# Mutating a minibinder against a CesT family chaperone

The target is a Tir chaperone protein (CesT) family member from Burkholderiaceae, possibly just one domain of it. The site spans strands, helices and loops, mixing hydrophobic side chains with charged ones.

Target sequence: MDGESLLRECIETLGERNGIDGLTLEPNGCCGIELRDGRRLYLKLDREHGRVFVYRVVLALDTVDQDLLRRSMESNALEAETAGGVLSLSRRMNGIVYHKSVGAQYVDVAWLEQAMESMVVHGDHLAQSLSART

The starting minibinder, 92 residues long: QRLRDDLPDDDGVAYLDPNFDDPEGVYDANGNFHELPPDDEAAARALAEELFRARQARIGKAPELDTPAGKARRERFVASFMRDWEAWKARQ

Computed backbone of the complex, before any changes:
């Protein structure tokens, strides 16, 4: 069983544990979940570099100015405000992205579940704190 | 268990993220590419329904399509797709 197949099994187990019927790794290496309130959490397998990313958009690009970018960079410093994740600017994803990642060989169901929960809990906290002006 | 608290009563269905794929279309559950219709809501909705059916067939859920739960999943998937289609159309 190869590493991609093991990842697919982990994703399917995550779905079963959380009542998400039919959750699986799609052929393009992506997996997405839409929450009750419309927020979306994503997983992407980077086959070239052997990494798994779990991510969400926390702020829309049209809300981003220089001060928000500066505060995002400050939050990333030594992971002071990001709870082990990373903030980045992505024009492709149209916003500020919060993600966690791991080498594909280290992924398991517990890591996936914790990473997805972080997208909700810590992602919401970051969206709120970055939106607040000082 | 906290993730479960934020999920809908029926499942969250995987959605192909067009922001990582070719900006002119989406891939279905079998890996086939479909162009997004640029200004045809009925065609976009028909595509969303085709994507949903293909995914349900791939995961062995085709018999459930006509059940109340299957119809609710379809409606939620289509609504989600149509929101993405509107956002994509606005960026064109």
């Amino acid at each position: 069983m190869d590493g991609e197949s093991l990842l697919r099994e982990c994703i399917e187990t995550l779905g079963e544990r959380n009542g998400i019927d039919g959750l699986t790794l799609e052929p393009n290496g992506c997996c997405g979940i839409e929450l009750r309130d419309g927020r979306r959490l994503y997983l992407k397998l980077d086959r070239e570099h052997g990494r798994v990313f779990v991510y969400r958009v926390v702020l829309a690009l049209d809300t981003v100015d220089q001060d928000l970018l500066r505060r995002s960079m400050e939050s990333n410093a030594l992971e002071a405000e990001t709870a082990g994740g990373v903030l980045s600017l992505s024009r492709r994803m149209n916003g500020i992205v919060y993600h966690k990642s791991v080498g594909a060989q280290y992924v398991d169901v517990a890591w996936l579940e914790q990473a997805m929960e972080s997208m909700v809990v810590h992602g919401d906290h970051l969206a709120q704190s970055l939106s607040a002006r000082t | 268990q906290r993730l479960r608290d934020d999920l809908p009563d029926d499942d969250g269905v995987a959605y192909l993220d067009p922001n990582f794929d070719d900006p002119e279309g989406v891939y279905d559950a079998n890996g086939n590419f479909h162009e997004l219709p640029p200004d045809d809501e009925a065609a976009a909705r028909a595509l969303a329904e085709e994507l949903f059916r293909a995914r349900q067939a791939r995961i062995g859920k085709a018999p459930e399509l006509d059940t109340p739960a299957g119809k609710a999943r379809r409606e939620r998937f289509v609504a989600s797709f149509m929101r993405d289609w509107e956002a994509w159309k606005a960026r064109q």

Every structure and binding outcome here is a computer prediction rather than a measurement. Each mutant is made from, and compared with, the best design so far, called the reference. Mutations are always in the binder.

## P8V

Does P8V reduce the binder's affinity for the target?

Result: Yes, predicted affinity falls. The loop residue P8 rests against target L35, whereas the valine mutant cannot be placed reliably on the target. Valine's branched side chain may suit this loop poorly. The starting design remains the reference.

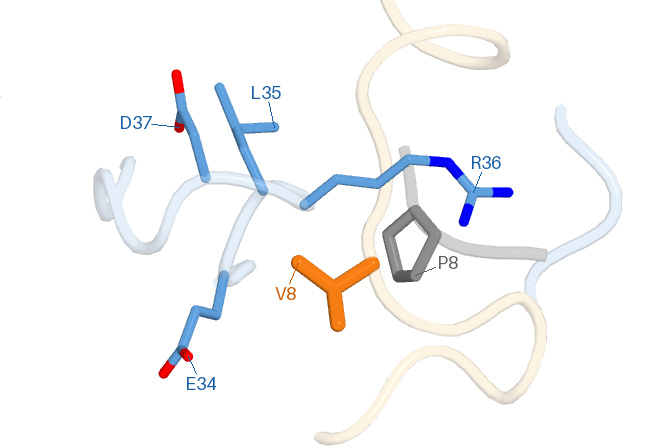
P8V near target E34, L35 and R36, with the old side chain gray, the new one orange and target residues blue. Here and below, any dashes link polar atoms that lie close in one sampled model; the text goes by what most predictions agree on, which may be fewer bonds.

## L3T

Does L3T improve binding to the target?

Result: No, modelled binding gets worse, and leucine stays. In the binder's first helix, L3 lies against target M116 and E117, and its backbone hydrogen-bonds to E117. The mutant's position is uncertain, but small, polar threonine probably covers that surface less well.

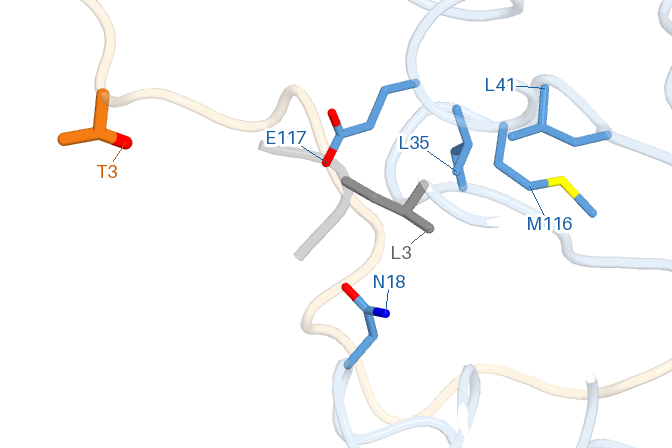
L3T overlaid on the earlier pose, with target L35, M116 and E117.

## Q1L, R58E and R83V

What verdict would you give Q1L, R58E and R83V together?

Result: Unfavourable; predicted binding goes down, and none is kept. In the reference, Q1's backbone hydrogen-bonds to target E117, while R58 in helix 2 has no consistent partner. R83 in helix 4 forms a salt bridge with target E34, close to the target's positive R40. Losing that bridge could hurt, but the mutations are not separated and the mutant has no dependable pose.

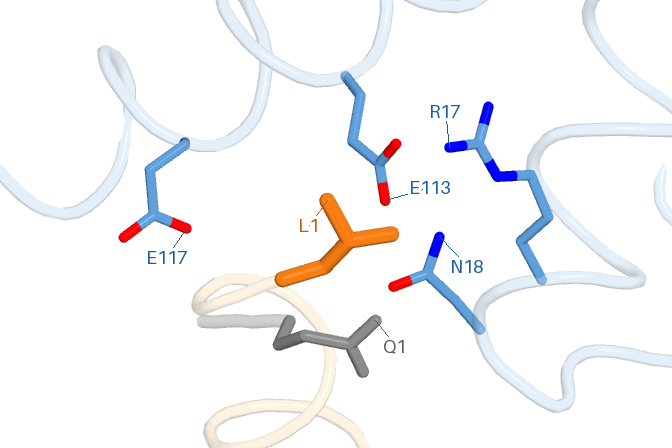
Q1L with target R17, N18, E113 and E117.

## D84K

Does D84K make this a weaker binder?

Result: Yes, it is predicted to be far weaker, and is dropped. D84 in helix 4 makes a salt bridge with target R40. The mutant's contacts are unresolved, but lysine would plausibly turn that attraction into repulsion.

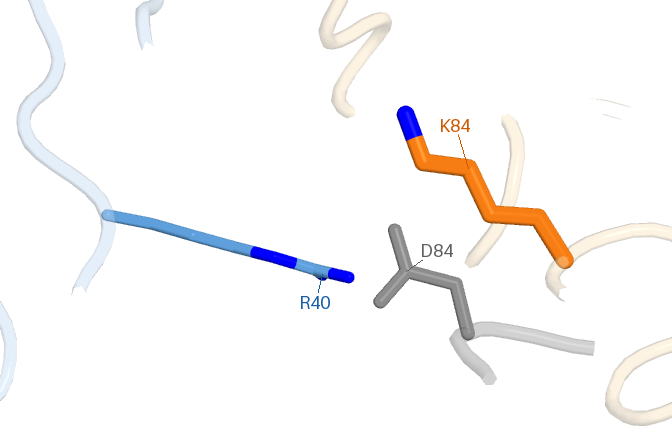
D84K with target R40.

## D84L

Does D84L weaken the interaction with the target?

Result: Yes, the computed interaction weakens, so aspartate stays. Leucine cannot form the salt bridge with target R40, and again no trustworthy pose emerges. The milder setback than with lysine suggests that removing the negative charge is costly, and reversing it costlier.

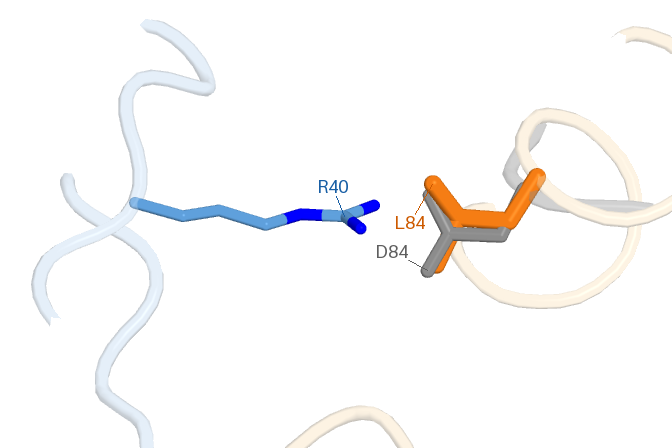
D84L overlaid on the earlier pose, with target R40.

## D5Y

Does D5Y reduce affinity for the target?

Result: Yes, expected affinity drops, and the reference stands. D5 in helix 1 only grazes target R36, and where the tyrosine mutant sits is unclear. So faint a contact does not explain the loss.

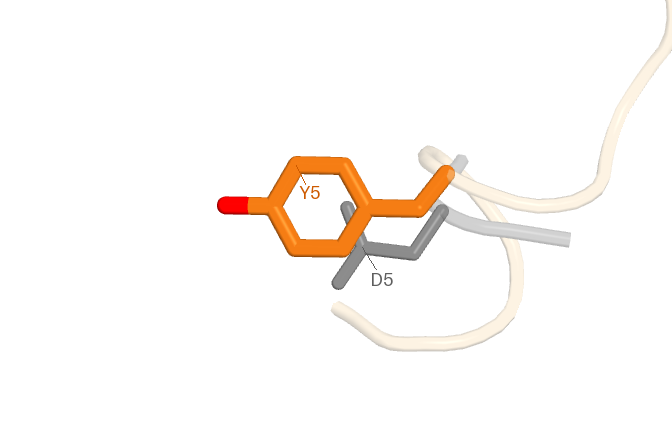
D5Y, with no target residue near enough to draw.

## D9V

Does D9V improve binding?

Result: No, predicted binding worsens, and D9 stays. This loop aspartate just brushes target R36, and the mutant has no well-defined placement. The contacts again leave the cause open.

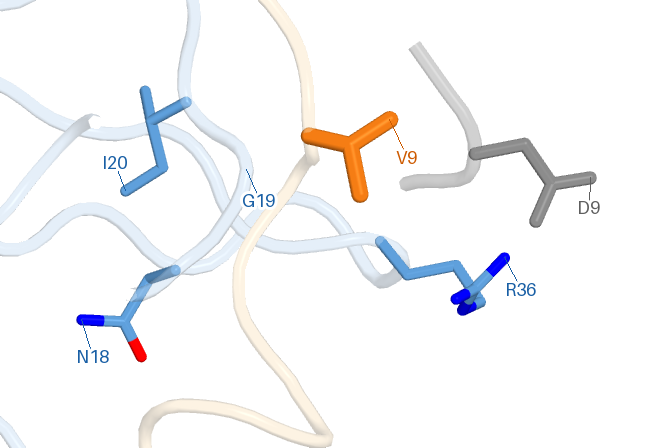
D9V overlaid on the earlier pose, with target N18, I20 and R36.

## A14L

What verdict would you give A14L?

Result: Favourable; modelled binding goes up, making this the new reference. The loop alanine scarcely reaches target G32. Leucine nestles against G32, I33, E34, R40 and Y42 on the target's strands, and its backbone hydrogen-bonds to that of G32. The larger hydrophobic side chain seems to fill space that alanine leaves empty.

Elsewhere, binder D6 gains a salt bridge with target R39. The backbone of binder F20 hydrogen-bonds to target R92, which also ends up near binder R91.

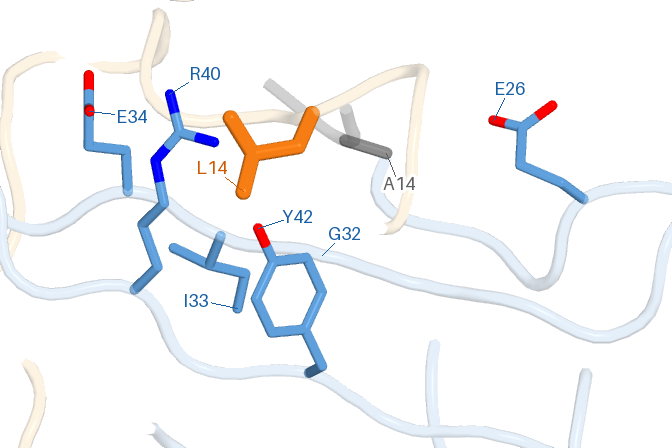
A14L with target G32, I33, E34, R40 and Y42.

## R91M

Does R91M make this a weaker binder?

Result: No, predicted binding is about the same, and the mutation is not kept. R91 in helix 4 sits near the like charge of target R92, while methionine packs against that residue. Removing an apparent repulsion buys little, perhaps because water already screens it.

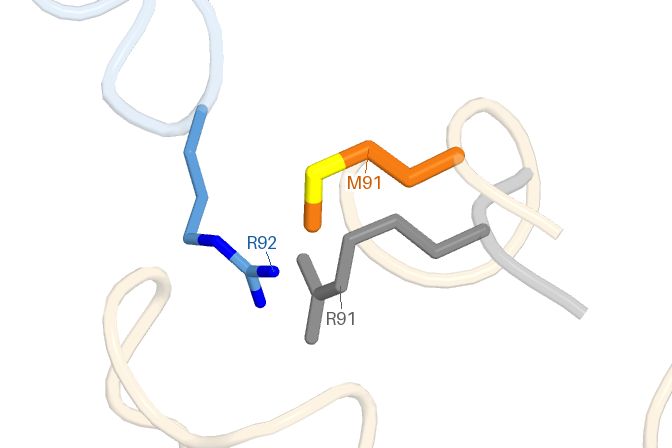
R91M with target R92.

## N19D

Does N19D weaken the interaction?

Result: No, the computed interaction tightens, and N19D joins the reference. The loop asparagine rests on target M93. Aspartate keeps that contact and adds packing and a salt bridge with target K44. A similar shape with a complementary charge likely explains the gain.

Some contacts disappear: binder R4's hydrogen bond to the target's R17 backbone, binder D6's bridge with target R39, and binder D17's packing against target Y42.

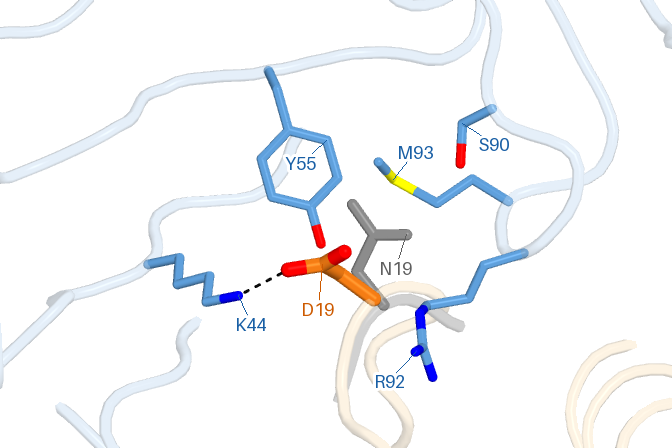
N19D with target K44, R92 and M93.

## D17Y

Does D17Y reduce the binder's affinity?

Result: Yes, predicted affinity falls sharply, so D17 stays. This loop aspartate touches target C30 and hydrogen-bonds to target Y55, while tyrosine finds no lasting contact.

The binder shifts, bringing its V13 to target I20 and its Y15 to target E26. Backbone hydrogen bonds from binder D6 to target R36 and from binder G12 to target E34 are lost. The ring may be too bulky for the original arrangement.

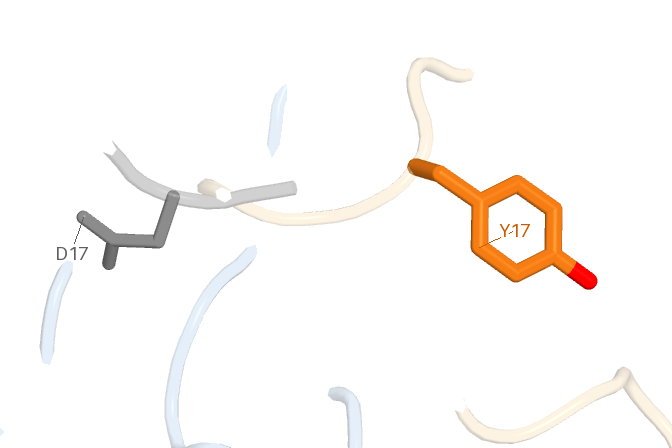
D17Y with the old binder overlaid on the new pose and no target residue near enough to draw.

## Q1T, P8Q and G12H

Do Q1T, P8Q and G12H together improve binding?

Result: Yes, modelled binding improves, and all three loop mutations enter the reference. Q1 has no stable contact by now, and T1 only skims target N18 and E117. P8 lies against target E34, L35 and R36, of which Q8 keeps R36. H12 preserves glycine's backbone pairing with target E34.

Binder R2 gains a backbone hydrogen bond to target E117 and packing against target V120, though it nears the target's positive R39. Binder L3 leaves target M116. A resettled first helix may help, but no single mutation can take the credit.

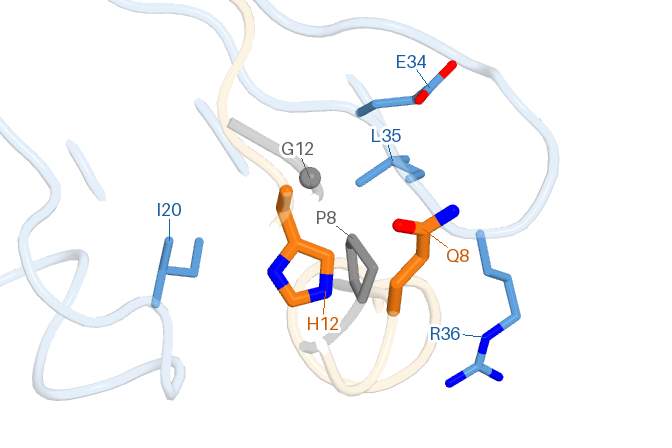
G12H and P8Q with target I20, E34, L35 and R36.

## L3Y, H12I and L16N

What verdict would you give L3Y, H12I and L16N together?

Result: Strongly unfavourable; predicted binding drops steeply, and none is kept. L3 touches target V120 and hydrogen-bonds through its backbone to target E117. Tyrosine lacks that bond but spreads over target E113, M116, E117 and V120. I12 retains the backbone pairing with target E34 and adds packing there. In the loop, L16N trades a glancing contact with target Y42 for one with C30.

Binder D5 also loses its backbone hydrogen bond to target R36, and binder D17 its regained contact with target Y42. Extra packing evidently guarantees nothing, though the responsible mutation is unknown.

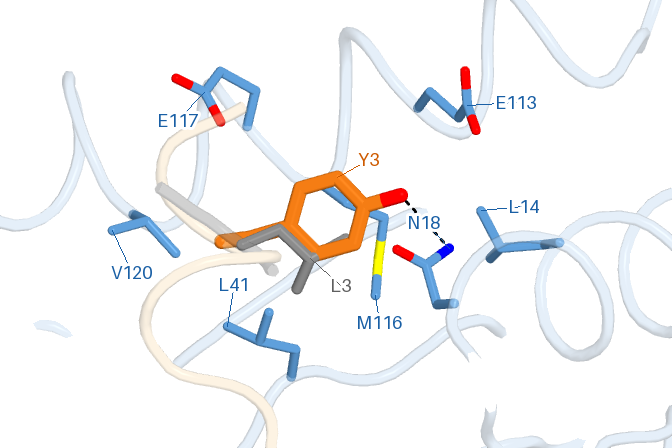
L3Y with target E113, M116, E117 and V120.

## L14Y

Does L14Y make this a weaker binder?

Result: Yes, it is expected to be much weaker, so leucine stays. Tyrosine keeps the backbone bond to target G32 and contact with target R40 and Y42, but loses leucine's packing against G32, I33 and E34. Binder L7, D17 and P18 also stop packing against target L35, Y42 and Y55 respectively, despite new polar contacts elsewhere. Alanine appears too small here, and tyrosine too large or too flat.

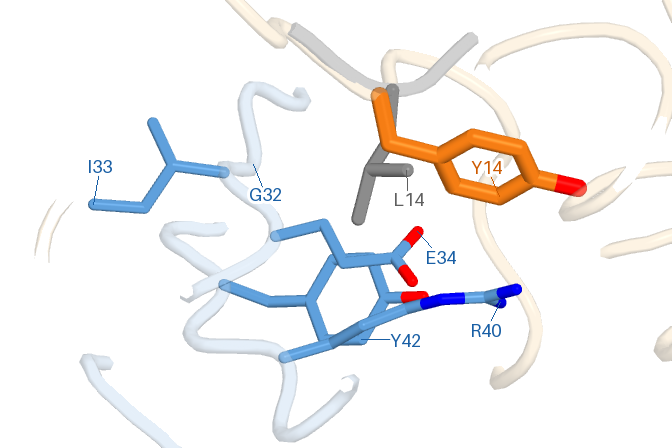
L14Y with target G32, I33, E34, R40 and Y42.

## R2E

Does R2E weaken the interaction?

Result: Yes, the modelled interaction weakens, and R2 stays. Although near target R39, this helix 1 arginine forms a salt bridge with target D124, lies across V120 and V121, and hydrogen-bonds through its backbone to E117. Glutamate merely brushes E117. A negative charge probably suits this acidic target helix poorly.

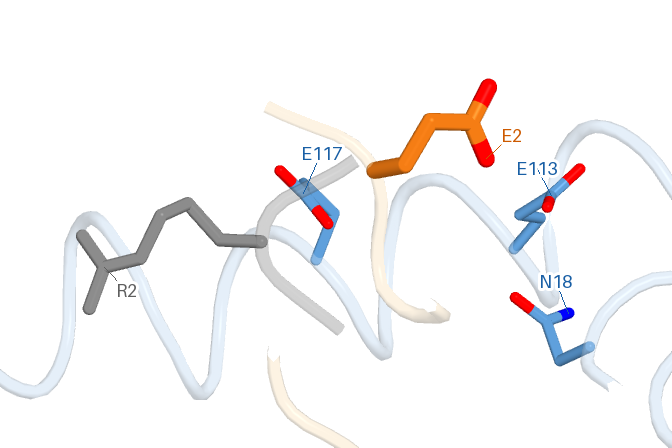
R2E with the old binder overlaid on the new pose, alongside target N18, E113 and E117.

## R2Y

Does R2Y reduce affinity?

Result: Yes, computed affinity declines, and the reference holds. Of arginine's contacts, tyrosine keeps only the packing against target V121, and binder L3 loses its backbone bond to target E117. Since a neutral replacement also suffers, arginine's reach and its attraction to target D124 likely matter.

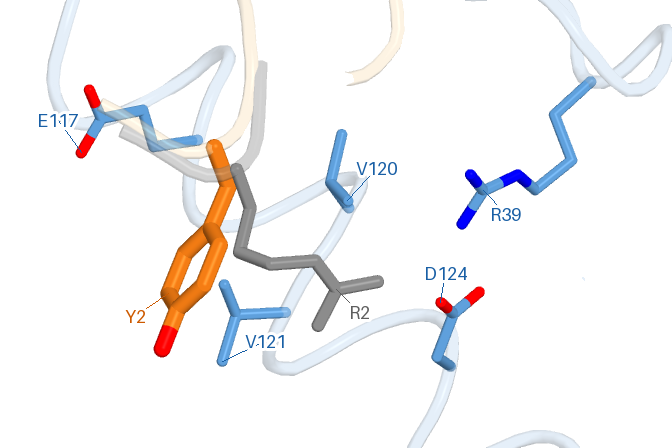
R2Y with target R39, E117, V120, V121 and D124.

## D21Q

Does D21Q improve binding?

Result: No, the prediction is roughly neutral, and the mutation is not kept. The binder's loop residue D21 forms a salt bridge with target R92, while glutamine leans on target K44 instead. Either that bridge is worth little or the new contact may offset its loss.

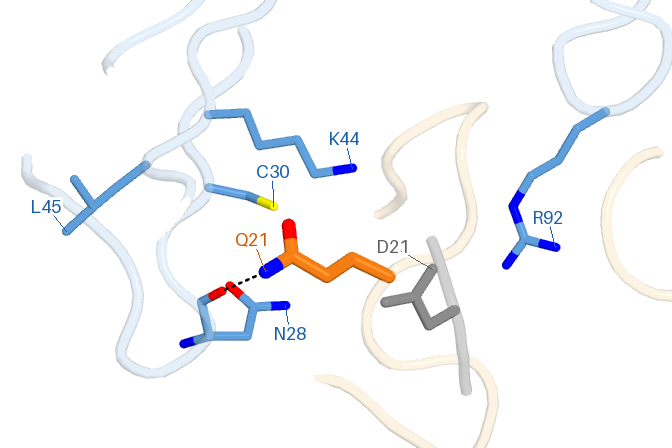
D21Q with target C30, K44 and R92.

## What this target wants from a binder

The best design carries Q1T, P8Q, G12H, A14L and N19D. It is predicted to bind far better than the start, with a confidently modelled interface.

Final sequence: TRLRDDLQDDDHVLYLDPDFDDPEGVYDANGNFHELPPDDEAAARALAEELFRARQARIGKAPELDTPAGKARRERFVASFMRDWEAWKARQ

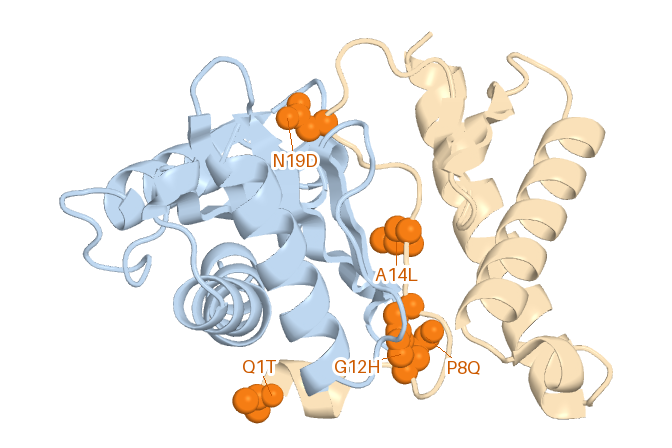
The final complex, with the target pale blue, the binder pale orange and side chains that differ from the start as orange spheres.

The predictions favor a binder that runs along the target's strand, pairing backbones at binder positions 6, 12 and 14 with target R36, E34 and G32. Binder position 14 does best with a mid-sized aliphatic side chain, leucine. Histidine at 12 is supported only in combination with T1 and Q8.

Around that stretch, they favor matched charges: binder R2 with target D124, binder D19 with target K44 and R92, and binder D84 with target R40. Binder position 17 prefers small, hydrogen-bonding aspartate facing target Y55, and position 3 prefers leucine to threonine. The charges at binder positions 21 and 91 appear more dispensable.

On the binder, the predictions argue against tyrosine at 2, 5, 14 or 17, valine at 8 or 9, and removing or reversing the charge at 2 or 84.